A nanobody against a Cro/CI family transcriptional regulator

The binder covers a patch of helix and adjoining loop on a Cro/CI family transcriptional regulator from Burkholderiales, where hydrophobic side chains lie among charged ones and exposed backbone. All structures and binding outcomes here are computational estimates, and none has been measured.

Target: MKHPIEKAAEIAGSEKALADWLGVTKAAVWQWKQEGRQPPIEHCPVIEKKTGGVVSRRELRPNDWAQIWPELVPLGQQELPNV

Starting nanobody: QVQLVESGGGLVQAGGSLRLSCAASGRTSSLKLMGWFRQAQGKEREFVATIIVLVGRTYYTNSVKGRFTISRDDATNTVYLQMNSLKPEDTAIYYCAAAPRLDVDYIDKEDFYDYWGQGTQVTVSS

Structure prediction before any mutation:
């Protein structure tokens, strides 16, 4: 499976282009792809916006997106998974 | 290493319709964004519409919203611009453009697009 950061870098055109979007180094982008790592919360909305939703905040932070962005949880289908 | 070929231009009376086609060939699997720009005589080339290849999301300049529809056929790597309710001010050379990258903040900037067709003339008579 392709890591969501690899997908975002491909869409941006390169890891450098993704790093430039976020004002970070390529080294930081590389580190987010490592096991147990994920992009910082503040960068996820930028990645989602610039990719036109192709890479979502949910897939960038699959384990805690509902705690960070509770407004993204669908109403009427919510089972309160993280509250 | 991507080639774009437009077709479907011509002369039409105001209120009429045309459908433009843009066939992509070469290394088309790298394309993330395909769209249309136009240039009227004596004016700068301006953004018309674009489509995100992977998800089919579309964007339009305000003056064509509700009249023009961009679409893509995945099987043929072809992008279409359906132009309805045409006006004399739509008269221009229409260019197909494509990019191997996507940034929603730059979809309306011609410098963001790497590949360009040679253009097809659309003339709308009053």
């Amino acid at each position: 499976m392709k890591h969501p950061i690899e997908k975002a870098a491909e869409i941006a055109g390169s890891e450098k282009a993704l790093a430039d979007w976020l004002g970070v180094t390529k080294a930081a982008v590389w580190q987010w792809k490592q096991e147990g790592r994920q992009p910082p919360i503040e960068h996820c909305p930028v990645i989602e916006k610039k990719t036109g939703g192709v890479v979502s905040r949910r897939e960038l932070r699959p384990n805690d997106w509902a705690q960070i962005w509770p407004e993204l949880v669908p109403l009427g289908q919510q089972e309160l998974p993280n509250v | 290493q991507v080639q774009l070929v437009e077709s479907g231009g011509g002369l039409v009376q105001a209120g009429g319709s045309l459908r433009l086609s843009c066939a992509a060939s070469g290394r088309t699997s790298s394309l993330k964004l395909m769209g249309w720009f136009r240039q009227a005589q004596g004016k700068e080339r301006e953004f018309v519409a674009t489509i995100i290849v992977l998800v089919g999301r579309t964007y339009y300049t305000n003056s064509v919203k509700g009249r023009f529809t961009i679409s893509r056929d995945d099987a043929t790597n072809t992008v279409y611009l359906q132009m309805n309710s045409l006006k004399p001010e739509d008269t221009a050379i229409y260019y197909c453009a494509a990019a191997p990258r996507l940034d929603v903040d730059y979809i309306d900037k011609e410098d963001f697009y790497d590949y360009w067709g040679q253009g097809t003339q659309v003339t709308v008579s009053s």

Numbering is sequential along each chain. At the outset, the binder's CDR1 rests on target Glu10 and Ile11, and CDR2 meets the loop bearing Gly52 and Val54. CDR3 spans target Ile11, Trp21, Lys49, Lys50 and Thr51. Every mutation is in the binder, and each mutant is compared with the parent sequence, meaning the best design so far.

Mutant 1. Glutamate in place of Asp103, a CDR3 residue that hydrogen-bonds to target Trp21, forms a salt bridge with Lys50 and packs against both. The mutant's affinity is estimated to be far lower than that of the parent sequence. No reliable binding mode emerges. The charge is preserved, so the extra methylene probably carries the carboxylate out of register with its partners.

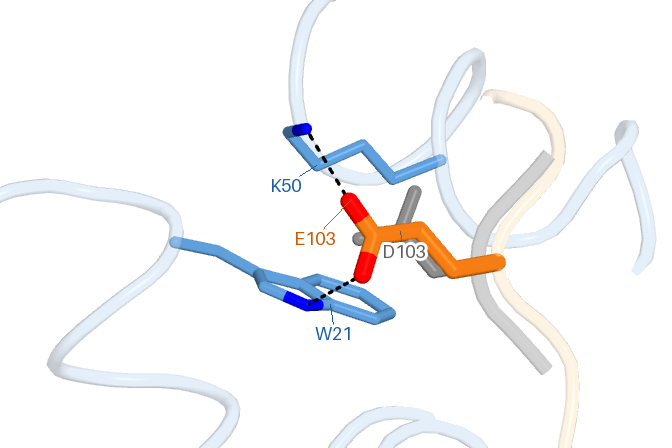
Glutamate in place of Asp103 near target Trp21 and Lys50, with the old side chain gray, the new one orange and target residues blue. In every panel, a dashed line is a polar contact in that particular model; the text follows the consensus of the predictions, so the two can differ.

Mutant 2. Serine in place of Arg101, which only grazes target Ile11, Ala12 and Gly13 from CDR3. The predicted outcome is a large loss of affinity. The model cannot place the binder with confidence. Such light contacts do not explain this, though the long side chain may help shape CDR3.

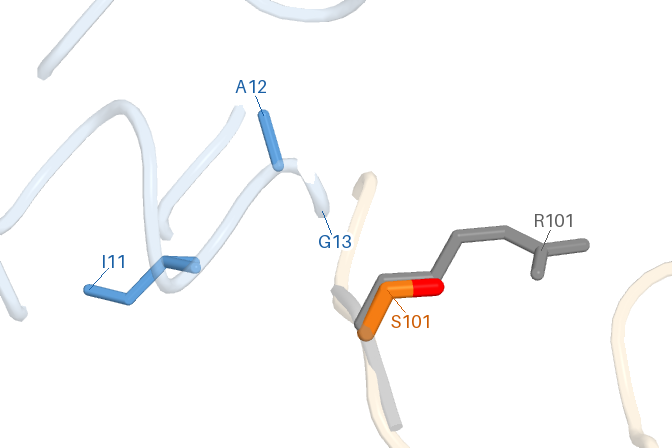
Serine in place of Arg101, beside target Ile11, Ala12 and Gly13.

Mutant 3. Leucine in place of Val55, which rests against target Val54 from CDR2. The binder's modelled hold on the target is tighter. Leu55 keeps that contact and also reaches target Gly53, suggesting that a longer hydrophobic side chain covers this loop better. The mutation joins the parent sequence.

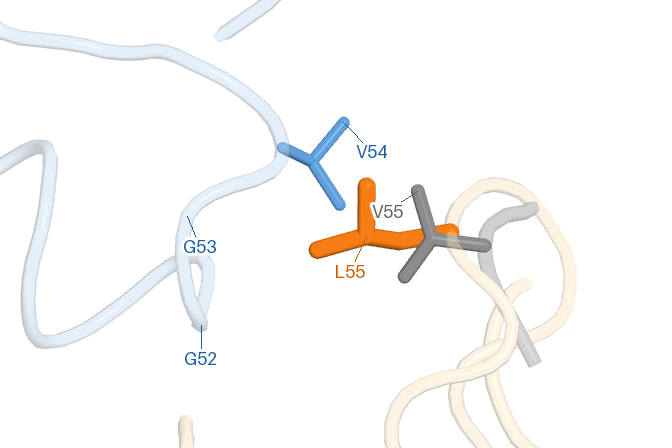
Leucine in place of Val55, beside target Gly52, Gly53 and Val54.

Mutant 4. Lysine in place of Asp105, in CDR3, whose salt bridge in the current parent is to target Lys50. With this mutation, the binder is predicted to underperform the parent sequence by a wide margin. Its position on the target becomes uncertain. Reversing the charge removes the salt bridge and likely brings repulsion from target Lys49 and Lys50.

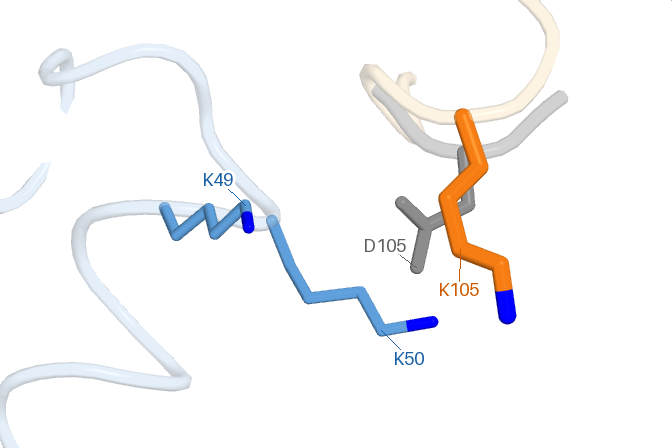
Lysine in place of Asp105, beside target Lys49 and Lys50.

Mutant 5. Valine in place of Lys32, the CDR1 residue lying against target Glu10 and Ile11. The mutation is predicted to disfavor complex formation. Val32 makes no lasting contact, and binder Leu54 also loses its packing against target Val54. Valine is probably too short to reach the helix as the lysine's hydrocarbon stem does.

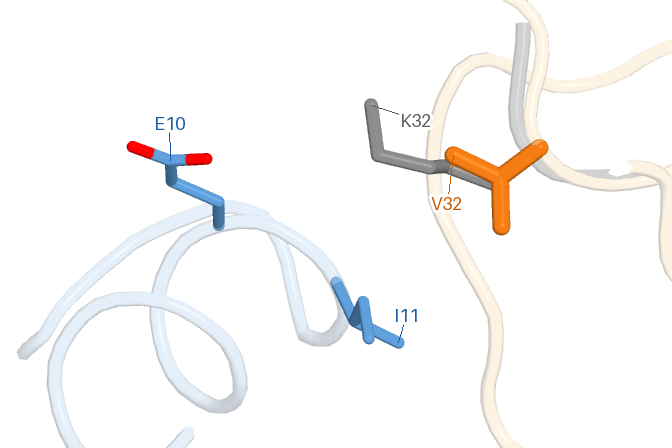
Valine in place of Lys32, beside target Glu10 and Ile11.

Mutant 6. Phenylalanine in place of Leu102, a CDR3 residue that packs against target Ile11 and Thr51 and shares a backbone hydrogen bond with Ile11. Estimated affinity falls far below that of the parent sequence. The complex has no dependable arrangement. A rigid aromatic ring may be too bulky here to let the backbones pair.

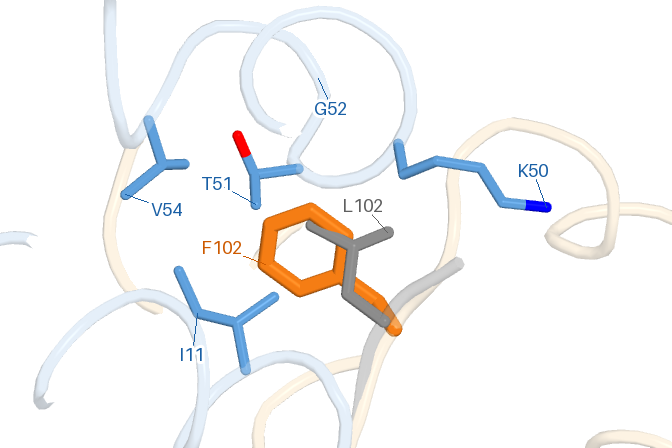
Phenylalanine in place of Leu102, with target Ile11, Lys50, Thr51, Gly52 and Val54.

Mutant 7. Threonine in place of Leu102, again changing the side chain that meets target Ile11 and Thr51. The prediction is a steep loss of affinity. Thr102 keeps the backbone hydrogen bond but packs against neither residue. Binder Lys32 also leaves Ile11, while binder Val104 gains contact with target Lys49. The backbone bond alone seems insufficient, and a small polar side chain likely leaves Ile11 poorly covered.

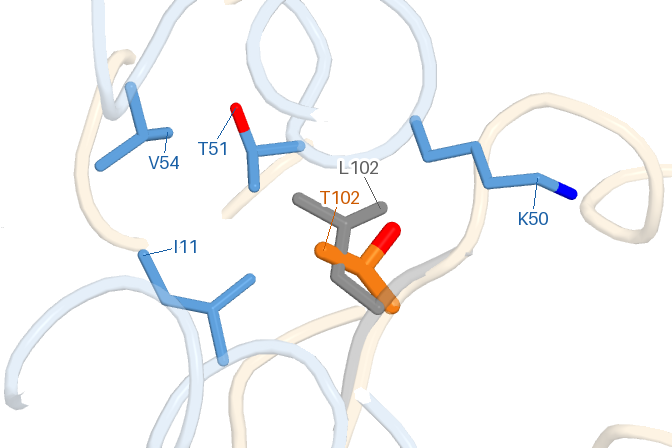
Threonine in place of Leu102, with target Ile11, Lys50, Thr51 and Val54.

Mutant 8. Phenylalanine in place of Leu55, and alanine in place of Val104. Leu55 covers target Gly53 and Val54, while Val104, in CDR3, packs against target Lys50 and hydrogen-bonds to it backbone to backbone. The modelled hold is much looser. No trustworthy pose is found. The ring may crowd the loop, or alanine may give up useful packing, but the two effects cannot be separated.

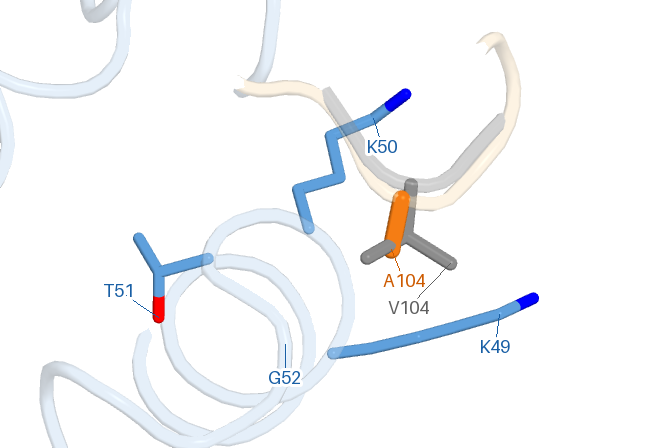
Alanine in place of Val104, with target Lys49, Lys50, Thr51 and Gly52.

Mutant 9. Phenylalanine in place of Asp103, the polar partner of target Trp21 and Lys50. The binder is expected to perform far worse than the parent sequence. It fails to settle convincingly on the target. Although aromatic rings can pair with tryptophan and lysine, this one is probably too large, and it replaces neither the hydrogen bond nor the salt bridge.

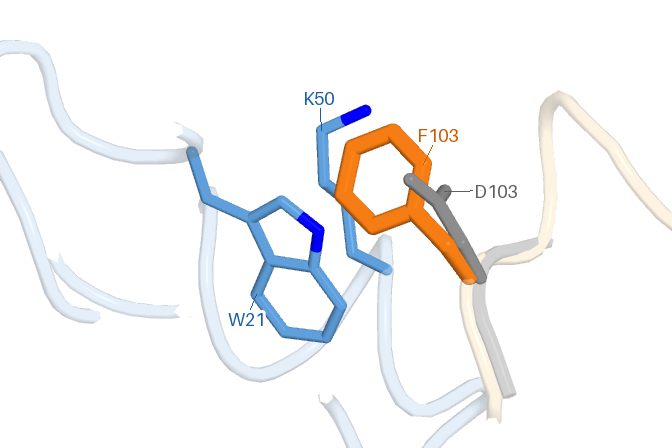
Phenylalanine in place of Asp103, laid onto the parent's pose beside target Trp21 and Lys50.

Mutant 10. Valine in place of Leu102, and asparagine in place of Asp103. The original pair contacts target Ile11 and Thr51, and Trp21 and Lys50, respectively. Together the mutations are predicted to disfavor complex formation. Val102 retains the leucine's contacts. Asn103 still lies against Trp21 and Lys50, but without the hydrogen bond or salt bridge. Losing the carboxylate is a plausible cause, although the smaller valine may contribute.

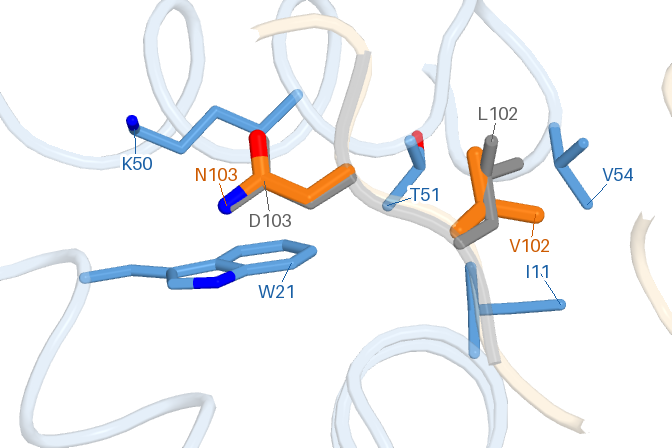
Valine in place of Leu102 and asparagine in place of Asp103, with target Ile11, Trp21, Lys50, Thr51 and Val54.

Mutant 11. Arginine in place of Leu102, which sits against target Ile11 and Thr51. The mutant's computed affinity is far below the parent's. The binding geometry is left unresolved. A long, positively charged side chain is likely a poor fit for a largely nonpolar spot close to target Lys50.

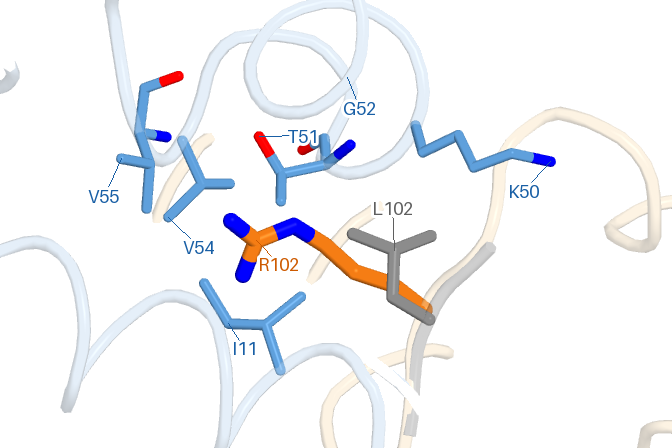
Arginine in place of Leu102, laid onto the parent's pose with target Ile11, Lys50, Thr51, Gly52, Val54 and Val55.

Mutant 12. Methionine in place of Asp103, at the contact with target Trp21 and Lys50. A large loss of affinity is predicted. The model offers no firm placement of the binder. Flexibility and hydrophobic surface apparently cannot substitute for a short side chain with a negative charge.

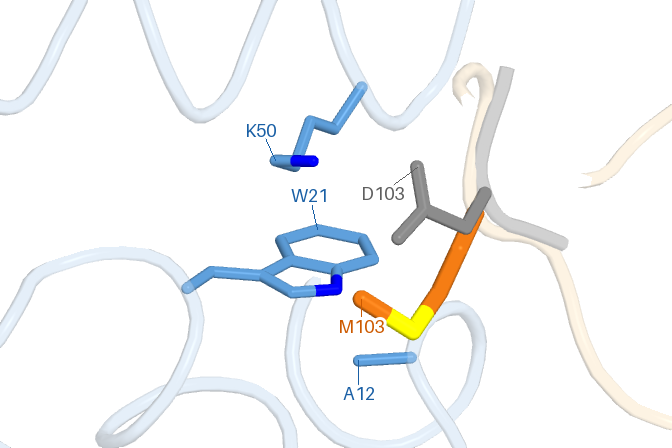
Methionine in place of Asp103, laid onto the parent's pose with target Ala12, Trp21 and Lys50.

Mutant 13. Isoleucine in place of Asp103, and glutamine in place of Asp105. Both aspartates pair with target Lys50, and Asp103 also bonds to Trp21. The predicted grip on the target is far weaker. No well-defined complex results. Stripping the negative charge from around Lys50 is the likely reason, though each mutation's share is unknown.

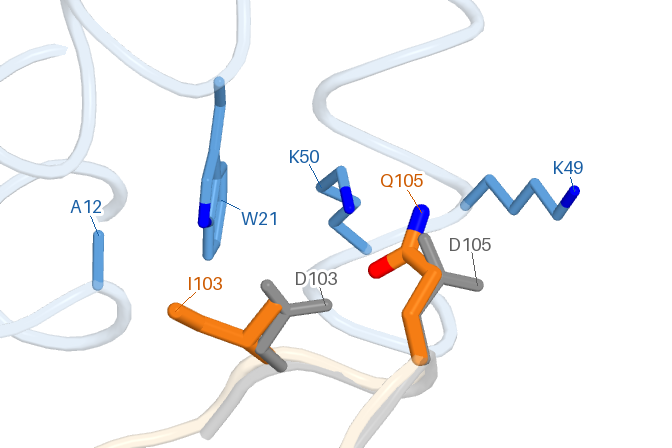
Isoleucine in place of Asp103 and glutamine in place of Asp105, laid onto the parent's pose with target Ala12, Trp21, Lys49 and Lys50.

Mutant 14. Asparagine in place of Leu54, and isoleucine in place of Pro100. Leu54, in CDR2, packs against target Val54, and Pro100, in CDR3, brushes target Glu10. With both mutations, the binder is predicted to underperform the parent sequence. Neither new residue keeps steady contact, although binder Lys32 gains a salt bridge to Glu10. Lost packing with nothing in return at position 54, or a less constrained CDR3, could outweigh that gain.

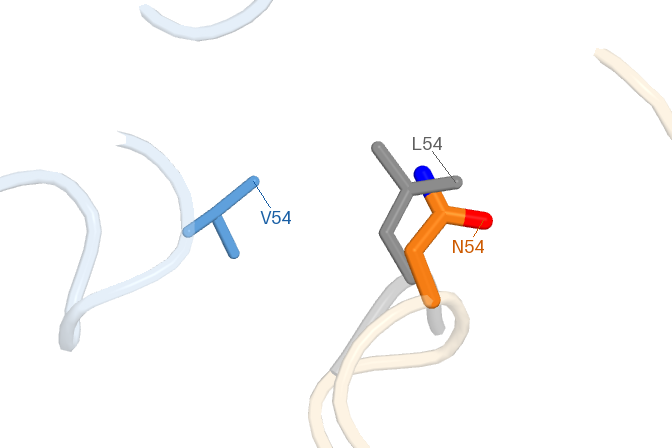
Asparagine in place of Leu54, beside target Val54.

Mutant 15. Methionine in place of Arg101, which skims target Ile11, Ala12 and Gly13. The mutation is expected to disfavor complex formation. Met101 touches the same residues just as lightly, so contacts do not account for the decline. The predicted penalty is milder than with serine, hinting that both length and the arginine's charged tip matter.

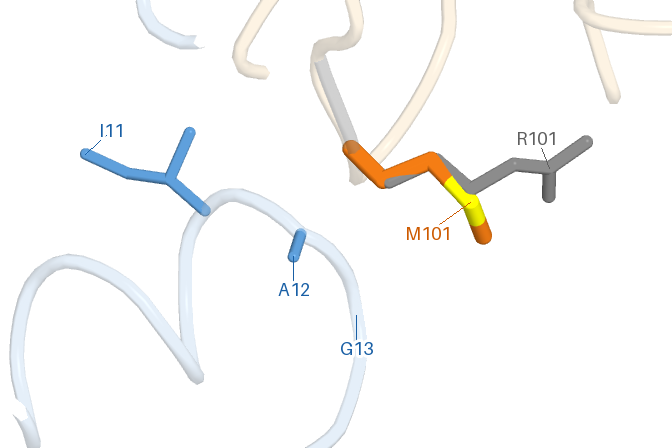
Methionine in place of Arg101, beside target Ile11, Ala12 and Gly13.

Mutant 16. Methionine in place of Lys32, and tryptophan in place of Asp105. Lys32 lies against target Glu10 and Ile11, and Asp105 pairs with target Lys50. Affinity is estimated to be much lower than the parent's. The binder cannot be positioned reliably. Trading a salt bridge for a bulky ring is a likely cause, consistent with mutant 4, but the methionine cannot be judged separately.

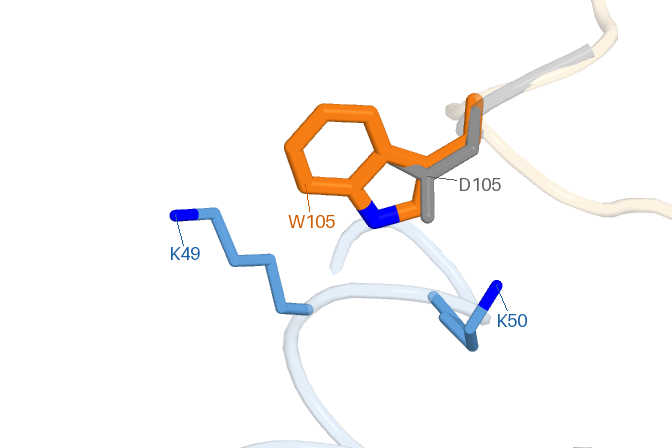
Tryptophan in place of Asp105, beside target Lys49 and Lys50.

Mutant 17. Leucine in place of Lys32, and isoleucine in place of Leu102. Both original residues touch target Ile11, with Lys32 also meeting Glu10 and Leu102 also meeting Thr51. The predicted outcome is a gain of affinity. Leu32 packs against Ile11 alone, Ile102 preserves the leucine's packing and backbone bond, and binder Leu54 eases away from target Val54. Medium-sized aliphatic side chains may enclose Ile11 more snugly, though neither mutation can be credited individually. Both enter the parent sequence.

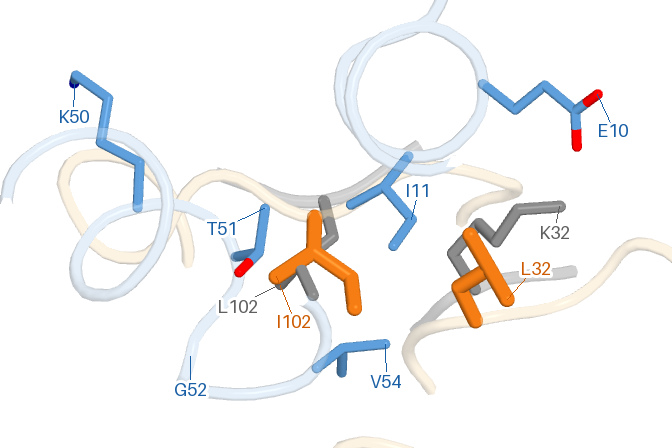
Leucine in place of Lys32 and isoleucine in place of Leu102, with target Glu10, Ile11, Lys50, Thr51, Gly52 and Val54.

Mutant 18. Glutamate in place of Leu54, which now makes only glancing contact with target Val54. The modelled hold on the target is tighter. Glu54 forms a salt bridge with target Lys7, while binder Asp103 stops packing against Lys50 but keeps its salt bridge. An underused hydrophobic position appears to gain a charged partner, something the shorter, neutral asparagine could not do. The mutation is kept.

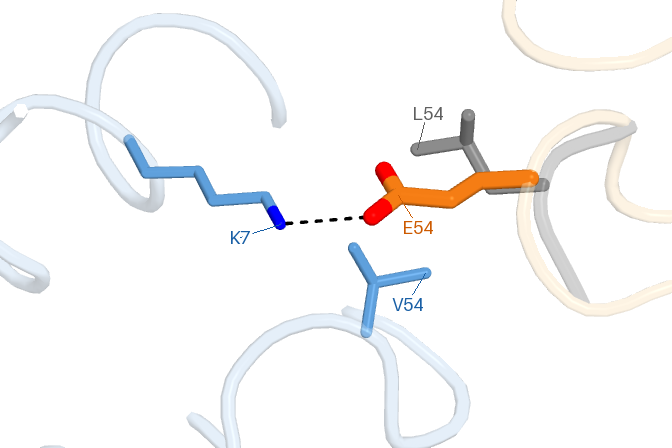
Glutamate in place of Leu54, with target Lys7 and Val54.

Mutant 18 is the best design overall, with a confidently modelled interface and predicted binding far better than at the start. It carries leucine in place of Lys32, glutamate in place of Leu54, leucine in place of Val55 and isoleucine in place of Leu102.

Final nanobody: QVQLVESGGGLVQAGGSLRLSCAASGRTSSLLLMGWFRQAQGKEREFVATIIVELGRTYYTNSVKGRFTISRDDATNTVYLQMNSLKPEDTAIYYCAAAPRIDVDYIDKEDFYDYWGQGTQVTVSS

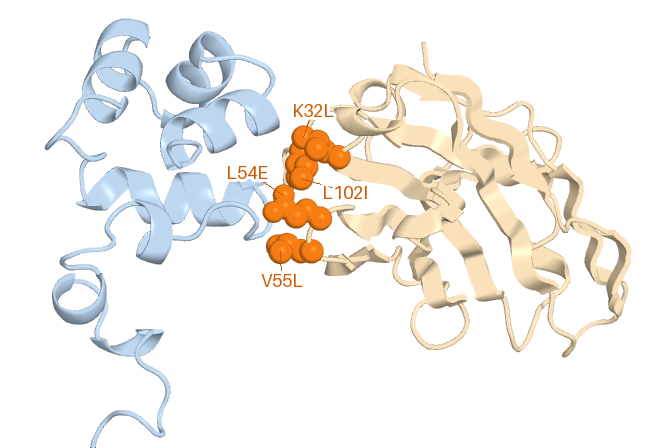
The whole final complex, with the target pale blue, the binder pale orange and side chains that differ from the start as orange spheres.

For this target, the predictions favor aliphatic packing around Ile11, flanked by acidic side chains that meet its lysines. Leucine or isoleucine suits binder position 102, whose backbone bonds to target Ile11, and the best design pairs isoleucine there with Leu32. Binder Asp103 serves target Trp21 and Lys50, while Asp105 and Val104 also engage Lys50, the valine through both backbone and packing. In CDR2, the predictions favor Glu54 for target Lys7 and Leu55 over target Gly53 and Val54, with Ile52 packing against target Gly52 and Arg57 bonding to its backbone.

The same predictions argue against aromatic, charged or small polar side chains at binder position 102, against lengthening or neutralizing Asp103, and against positive charge at 105. Valine appears too short at 32. Arg101 is best retained, even though its light contacts do not reveal why.